Q: The target is a carboxypeptidase regulatory-like domain-containing protein from Bacteroidota, with this sequence: MKKLVLLFVTAGILSQACERDLAFETLSITAPALEVQIEGVAQGTEYPKIDGATVEVLNSAGQSLATATTDAKGRVLFTGEQLKEKGVFTVMAQKDALSGEGTTPYLLLNDGVTLFTLTIQ

The starting minibinder is: HLRRILRRLLREVRRYPFRYQREILRELQRVVFGNPHLRRRFQEELNEIMQAYAEAQSEEEQQEVGERMESILERAIAAA

Predicted structure:
């Protein structure tokens, strides 16, 4: 009697979990992406967008994940394949004598692209 | 302007259950990281709250995240 009831409950729970897991397995799980915009110190009401800045992204353990160069709009995209995980990242940038460092927002799985702006000086 | 947005987010945290707080947190991130004064003061705490949100499993942990969101919002309103 007890063993039969336990089997019914266990089988029911496992069946439900199995179906939900299969359905959720068809949904993609993606690491976050980060778009970095590099700006200079304000000139009047505008911040100049820095073309050709070298940008490096590090994980929380301090490991370099990627390095790239900003475009004419001062932007560069780091993909989820480059970032690999959720969490906080460090962004470092340099152009000529200008440099800067900053910490991103905590990025979640399936967050898509987050814009992060860093000033170099 | 900032104060009005932050007050709305505070009302939403109080009104909506934990499963909707991801959207509230994303908006709070944009506000804090888009405003230099708020970013300098609150970015570390907000990142800790985001991590706690991502790791919360129990009802007690979810309630703690909600309480931390209310606290940071109240202080951000005062700082704005």
């Amino acid at each position: 009697m007890k063993k039969l009831v336990l089997l019914f409950v266990t089988a029911g729970i496992l069946s439900q979990a199995c179906e939900r897991d299969l359905a959720f397995e068809t949904l993609s799980i993606t690491a976050p992406a980060l778009e970095v915009q590099i700006e200079g110190v304000a000139q009047g009401t505008e911040y100049p967008k820095i073309d050709g800045a070298t940008v490096e992204v590090l994980n929380s353990a301090g490991q370099s994940l990627a390095t790239a160069t900003t475009d004419a709009k001062g932007r560069v995209l780091f993909t989820g394949e480059q970032l690999k995980e959720k969490g906080v990242f460090t962004v470092m940038a340099q152009k000529d004598a200008l440099s800067g460092e900053g910490t991103t927002p905590y990025l979640l799985l399936n967050d898509g692209v987050t814009l992060f702006t860093l000033t170099i000086q | 302007h900032l104060r009005r947005i932050l007050r709305r987010l505070l009302r939403e945290v109080r009104r909506y259950p934990f499963r909707y707080q991801r959207e509230i947190l994303r908006e709070l991130q944009r506000v804090v990281f888009g405003n230099p004064h708020l970013r300098r003061r609150f970015q570390e705490e907000l990142n800790e709250i985001m991590q706690a949100y991502a790791e919360a499993q129990s009802e007690e942990e979810q309630q703690e995240v909600g309480e931390r969101m209310e606290s940071i919002l109240e202080r951000a309103i005062a700082a704005a």

A: All structures and effects on binding discussed here come from computation, not from measurement.

Q: What does p.Arg26Ile + p.Gln51Phe + p.Tyr53Phe do to the binder?

A: It is expected to reduce affinity sharply, so the starting design remains the baseline. Arg26, on binder helix 2, forms a salt bridge with target Asp111 and hydrogen-bonds to its backbone; an isoleucine side chain can do neither. On helix 3, Gln51 and Tyr53 rest against target Tyr106 and Leu108, respectively. The mutant has no reliable placement, and the three effects cannot be separated.

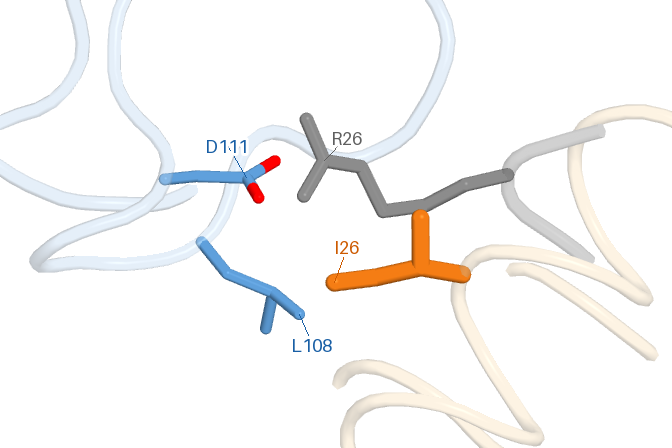
The p.Arg26Ile change, with the old side chain in gray, the new one in orange, and target Leu108 and Asp111 in blue. Each close-up shows one of several predicted models, with close polar atoms joined by dashes; the description keeps to bonds found in a majority of the models.

Q: What about p.Arg22Lys + p.Arg26Tyr + p.Phe33Met, all on helix 2?

A: This mutant underperforms badly in silico, with no convincing bound arrangement. Both original arginines pair with target Asp111, while binder Phe33 lies against target Thr104 and Pro105. Lysine keeps a positive charge but tyrosine does not, so weaker pairing with Asp111 may contribute.

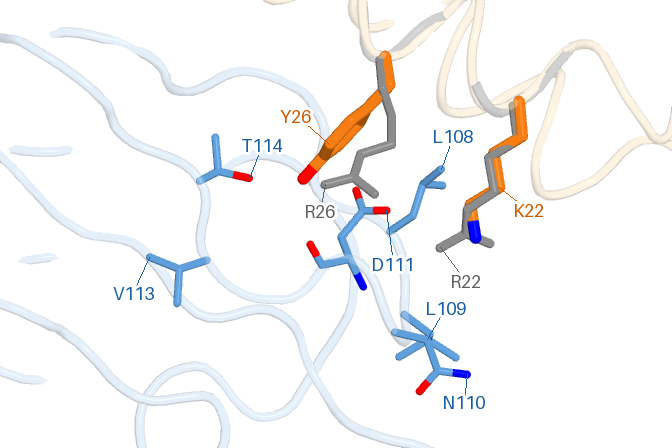
The p.Arg22Lys + p.Arg26Tyr changes overlaid on the baseline pose, near target Leu108, Asp111 and Thr114.

Q: And p.Arg22Gln alone?

A: It is predicted to be strongly deleterious. Like arginine, the glutamine touches target Leu108 and hydrogen-bonds to the backbone of Leu109. However, the salt bridge to target Asp111 becomes a hydrogen bond from an uncharged side chain. With the other contacts preserved, this suggests that positive charge matters here.

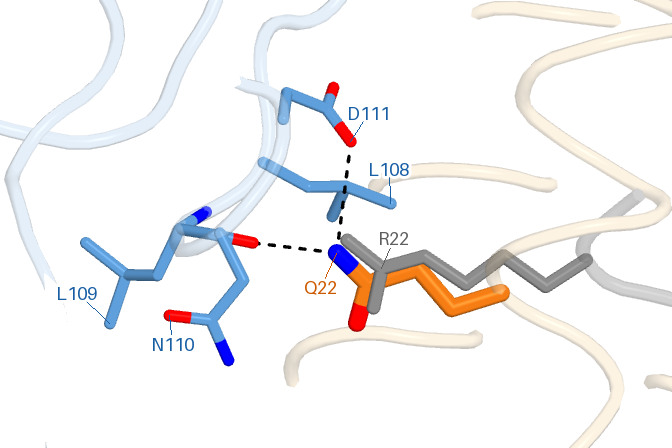
The p.Arg22Gln change beside target Leu108, Leu109, Asn110 and Asp111.

Q: How does p.Phe33Glu + p.Gln51Ala + p.Tyr53Arg fare?

A: A large drop in affinity is expected, and the new contacts are uncertain. The original residues lean on target Thr104, Pro105, Tyr106 and Leu108. Replacing two aromatic rings with charges and trimming the glutamine probably suits this uncharged, largely hydrophobic surface poorly.

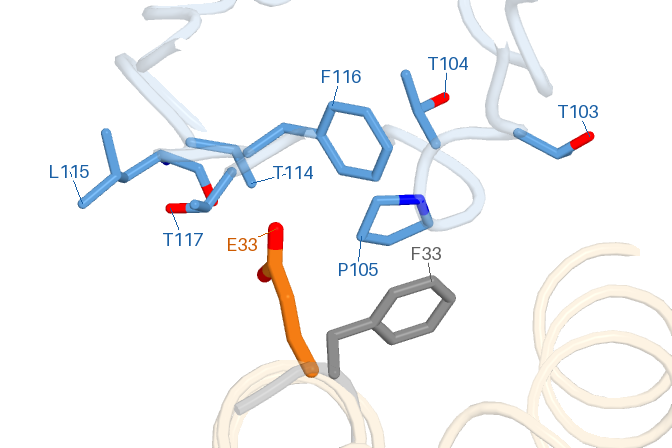
The p.Phe33Glu change overlaid on the baseline pose, near target Thr104, Pro105 and Phe116.

Q: What happens with p.Phe33Leu?

A: It greatly underperforms in silico and cannot be placed confidently. Leucine is still hydrophobic, but lacks the broad, flat ring that covers target Thr104 and Pro105. Hydrophobicity alone seems insufficient at this position.

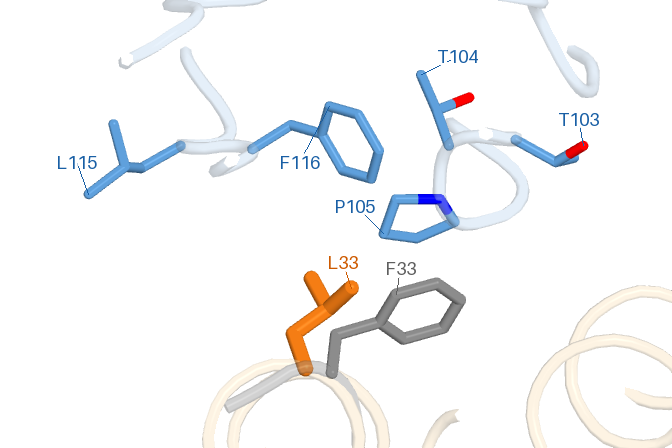
The p.Phe33Leu change superimposed on the baseline pose, with target Thr104, Pro105 and Phe116.

Q: What about p.Arg39His, on helix 3?

A: That is predicted to be highly deleterious. Binder Arg39 lies against target Phe116 and hydrogen-bonds to the backbone of Thr117. Histidine is shorter and may not reach as far, though there is no dependable model of the complex to confirm this.

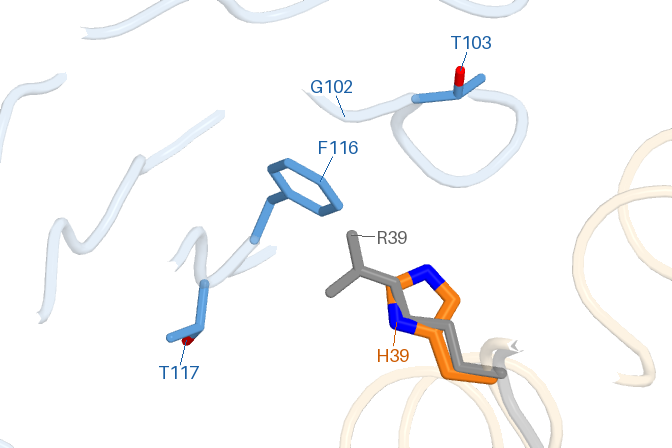
The p.Arg39His change near target Gly102, Thr103, Phe116 and Thr117.

Q: And p.Gln29Glu, on helix 2?

A: It is expected to reduce affinity greatly, and its binding mode is unresolved. Binder Gln29 touches target Pro105 and hydrogen-bonds to the backbone of Tyr106. Glutamate has nearly the same shape, so the likely problem is its negative charge or the loss of the amide's hydrogen-bond donor.

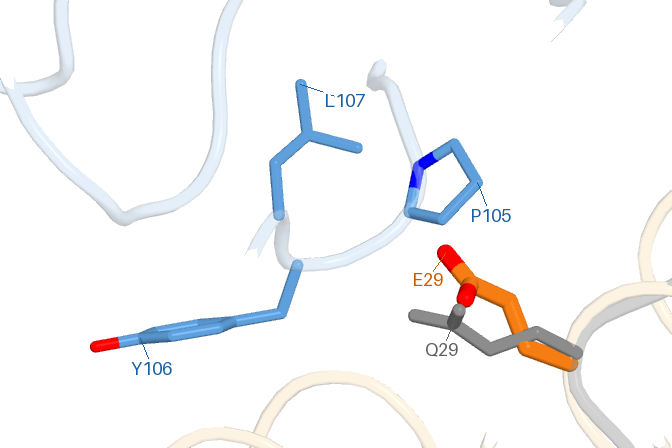
The p.Gln29Glu change overlaid on the baseline pose, beside target Pro105, Tyr106 and Leu107.

Q: What does p.Gln62Arg, on helix 4, do?

A: It is predicted to be beneficial, and this mutant becomes the baseline. Neither glutamine nor arginine makes a consistent contact with the target here, so the contacts do not explain the gain.

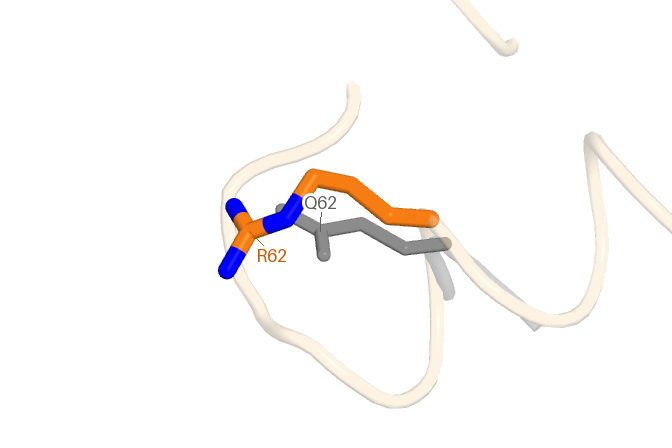
The p.Gln62Arg change, with no target residue close enough to be drawn.

Q: On that baseline, what about p.Phe33Ile + p.Arg39Gln + p.Tyr53Phe?

A: The combination underperforms by a wide margin in silico, with no trustworthy placement. It removes the ring against target Thr104 and Pro105, shortens the side chain reaching target Phe116 and Thr117, and takes the hydroxyl off the ring beside target Leu108. The earlier single changes at binder positions 33 and 39 make those two plausible culprits.

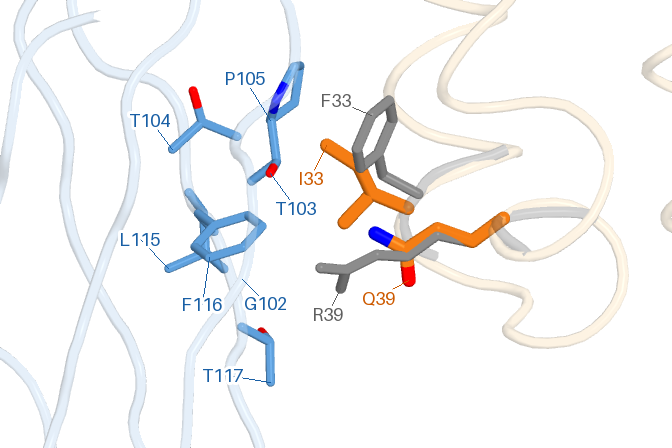
The p.Phe33Ile + p.Arg39Gln changes overlaid on the baseline pose, near target Thr104, Pro105, Phe116 and Thr117.

Q: How about p.Asn47Phe + p.Met50Tyr + p.Ala54Asn, along helix 3?

A: Much lower affinity is expected, and no clear pose emerges. Binder Asn47 nestles against target Val88, Pro105 and Tyr106, hydrogen-bonding to the backbone of Thr104 and Tyr106. A phenylalanine side chain cannot make those bonds. Binder Met50 touches target Tyr106 and Leu108, and binder Ala54 also meets Tyr106, so three larger residues may crowd this patch.

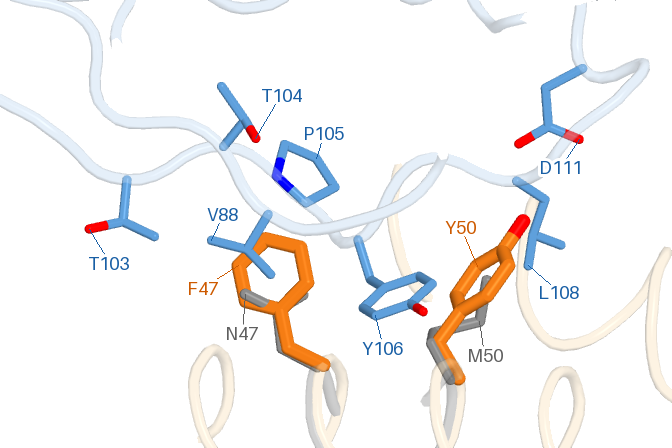
The p.Asn47Phe + p.Met50Tyr changes superimposed on the baseline pose, with target Val88, Thr104, Tyr106 and Leu108.

Q: And p.Gln57Glu, in the loop after helix 3?

A: It is predicted to be roughly neutral, so the baseline stays. The binder shifts on the target, but neither side chain keeps a steady contact with it, which fits the small effect.

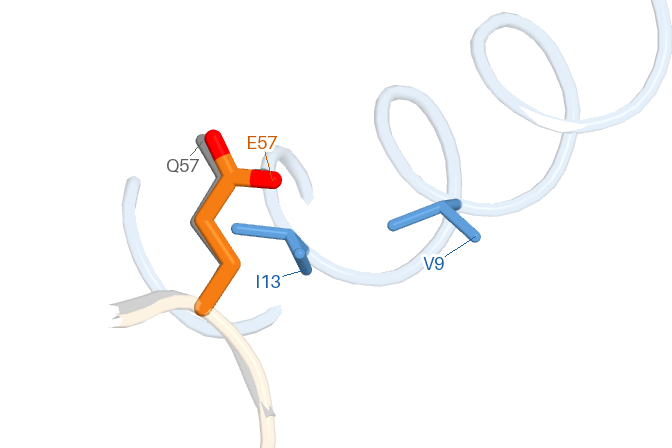
The p.Gln57Glu change, with the baseline binder laid onto the mutant's pose, near target Val9 and Ile13.

Q: What comes of p.Arg22Leu + p.Arg39Phe + p.Gln51Lys?

A: In silico it falls far below the baseline, without a credible bound structure. Leucine cannot form the salt bridge to target Asp111, phenylalanine cannot supply the hydrogen bond to target Thr117, and lysine adds a charge where glutamine meets target Tyr106. Any of these could contribute.

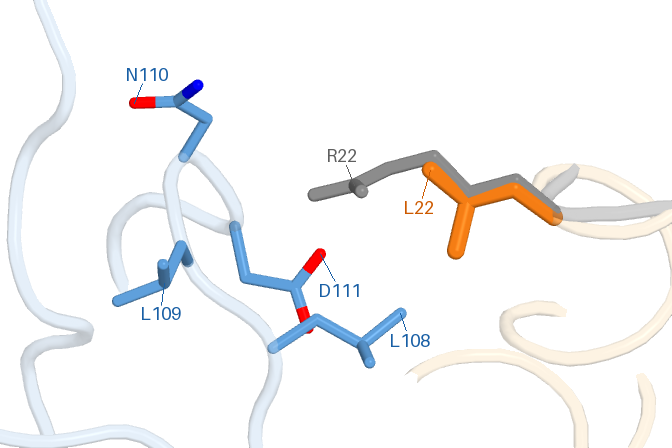
The p.Arg22Leu change overlaid on the baseline pose, beside target Leu108, Leu109, Asn110 and Asp111.

Q: What about p.Arg22Leu + p.Phe33Met + p.Ala54Gly?

A: Together they are predicted to be severely deleterious. Binder Leu22 only grazes target Leu108 and Asp111, giving up arginine's salt bridge and backbone hydrogen bonds. Met33 keeps target Pro105 but trades Thr104 for Phe116, while Gly54 loses target Tyr106 and merely brushes Lys86 and Leu108. The binder also shifts: its Arg39 and Asn47 lose their hydrogen bonds to target Thr117 and Thr104, and its Tyr53 leaves Leu108.

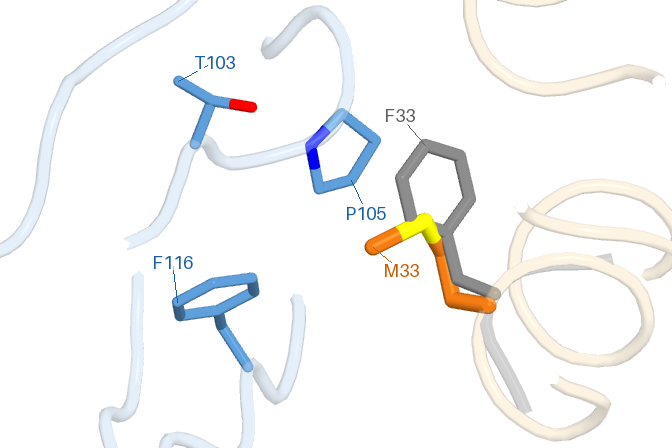
The p.Phe33Met change, with the baseline binder laid onto the mutant's pose, near target Thr103, Pro105 and Phe116.

Q: How does p.Arg19Glu + p.Phe33Trp + p.Ala54Asp fare?

A: It is expected to reduce affinity substantially, so the baseline stands. Locally, binder Asp54 gains a salt bridge to target Lys86, a hydrogen bond to Tyr106 and contact with Leu108, while Trp33 rests on target Pro105 and Phe116. But the binder moves. Although its Arg22 gains packing against target Asn110, its Arg26 and Arg39 stop packing against Asp111 and Phe116, and its Gln29 loses the bond to the Tyr106 backbone. Position 19, in a binder loop, has no consistent target contact before or after.

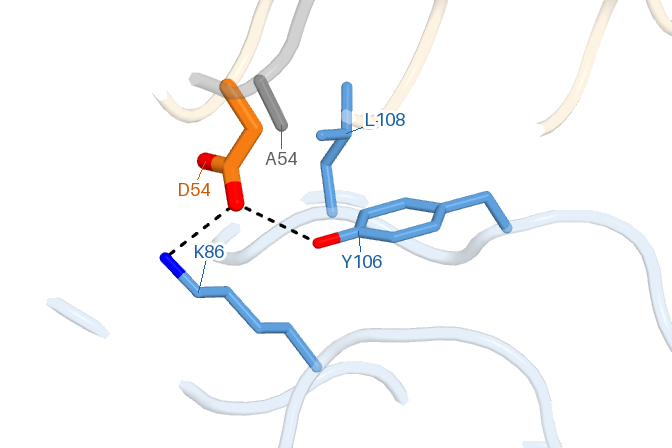
The p.Ala54Asp change beside target Lys86, Tyr106 and Leu108.

Q: What happens with p.Arg22Val + p.Met50Val + p.Gln51Tyr?

A: It underperforms heavily in silico, and where it would sit is unclear. Valine at binder position 22 cannot reproduce the salt bridge to target Asp111 or the bonds to the Leu109 and Asn110 backbone. At position 50, it may be too short to span target Tyr106 and Leu108, while binder Tyr51 adds bulk where glutamine meets Tyr106.

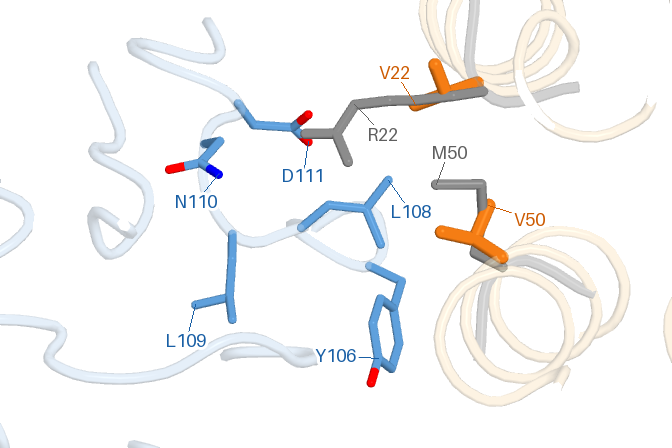
The p.Arg22Val + p.Met50Val changes overlaid on the baseline pose, near target Tyr106, Leu108 and Asp111.

Q: And p.Phe33Trp + p.Ala54Asp + p.Gln57Glu?

A: This mutant outperforms the baseline in silico and replaces it. Binder Trp33 keeps phenylalanine's contacts with target Thr104 and Pro105, extends to Phe116, and hydrogen-bonds to the backbone of Thr103, as its larger ring and NH group allow. Asp54 again pairs with target Lys86, hydrogen-bonds to Tyr106 and touches Leu108. Glu57 makes no lasting contact with the target, and binder Arg39 loses its bond to target Thr117.

The earlier mutant with Trp33 and Asp54 differs only in carrying p.Arg19Glu instead of p.Gln57Glu. Since p.Gln57Glu alone is predicted to be neutral, the charge reversal at position 19 may explain that mutant's result. Neither Trp33 nor Asp54 is tried alone, so neither earns sole credit here.

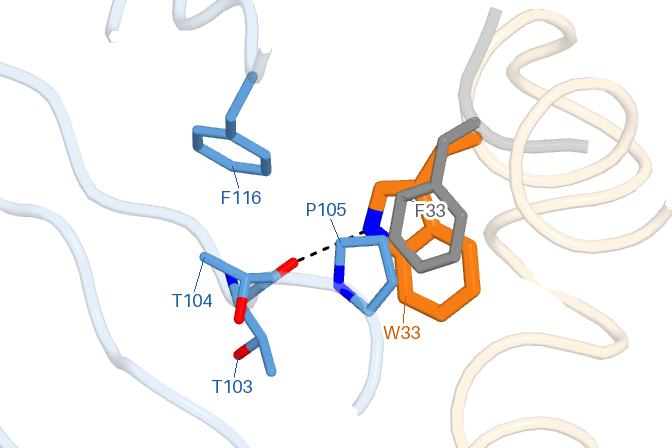
The p.Phe33Trp change beside target Thr103, Thr104, Pro105 and Phe116.

Q: Which design comes out best overall?

A: The one carrying p.Phe33Trp + p.Ala54Asp + p.Gln57Glu + p.Gln62Arg, which far outperforms the start in silico and has a confidently modelled interface. Its sequence is: HLRRILRRLLREVRRYPFRYQREILRELQRVVWGNPHLRRRFQEELNEIMQAYDEAESEEERQEVGERMESILERAIAAA

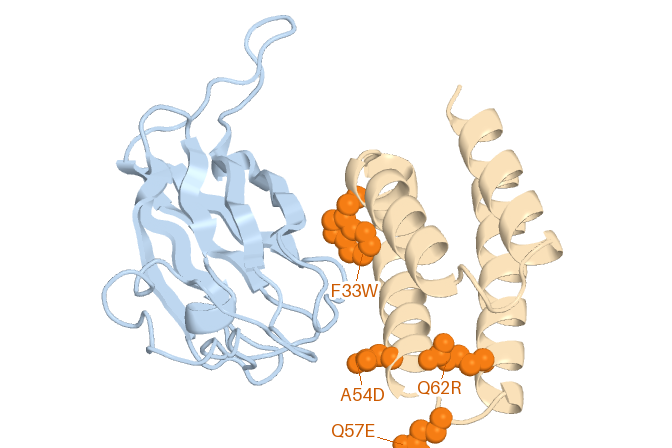
The whole final complex, with the target in pale blue, the binder in pale orange, and the side chains that differ from the start as orange spheres.

Q: What does this target want from a binder?

A: The predictions favor binder helices 2 and 3 lying against the target loop from Thr104 to Asp111. On helix 2, they favor arginines at 22 and 26 to pair with target Asp111, glutamine at 29 to bond to the Tyr106 backbone, and a large aromatic ring at 33 over target Thr104 and Pro105.

On helix 3, the favored design has Arg39 against target Phe116, Asn47 bonding to the loop's backbone, and Met50, Gln51 and Tyr53 covering target Tyr106 and Leu108. Aspartate at 54 adds a salt bridge to target Lys86. Of these helix 3 positions, only 39 is tested alone.

The predictions argue against removing the charge at 22, putting an acid at 29, using a nonaromatic residue at 33 or shortening 39. Positions outside the interface also deserve care: arginine at 62 is predicted to help, while glutamate at 19 may hurt.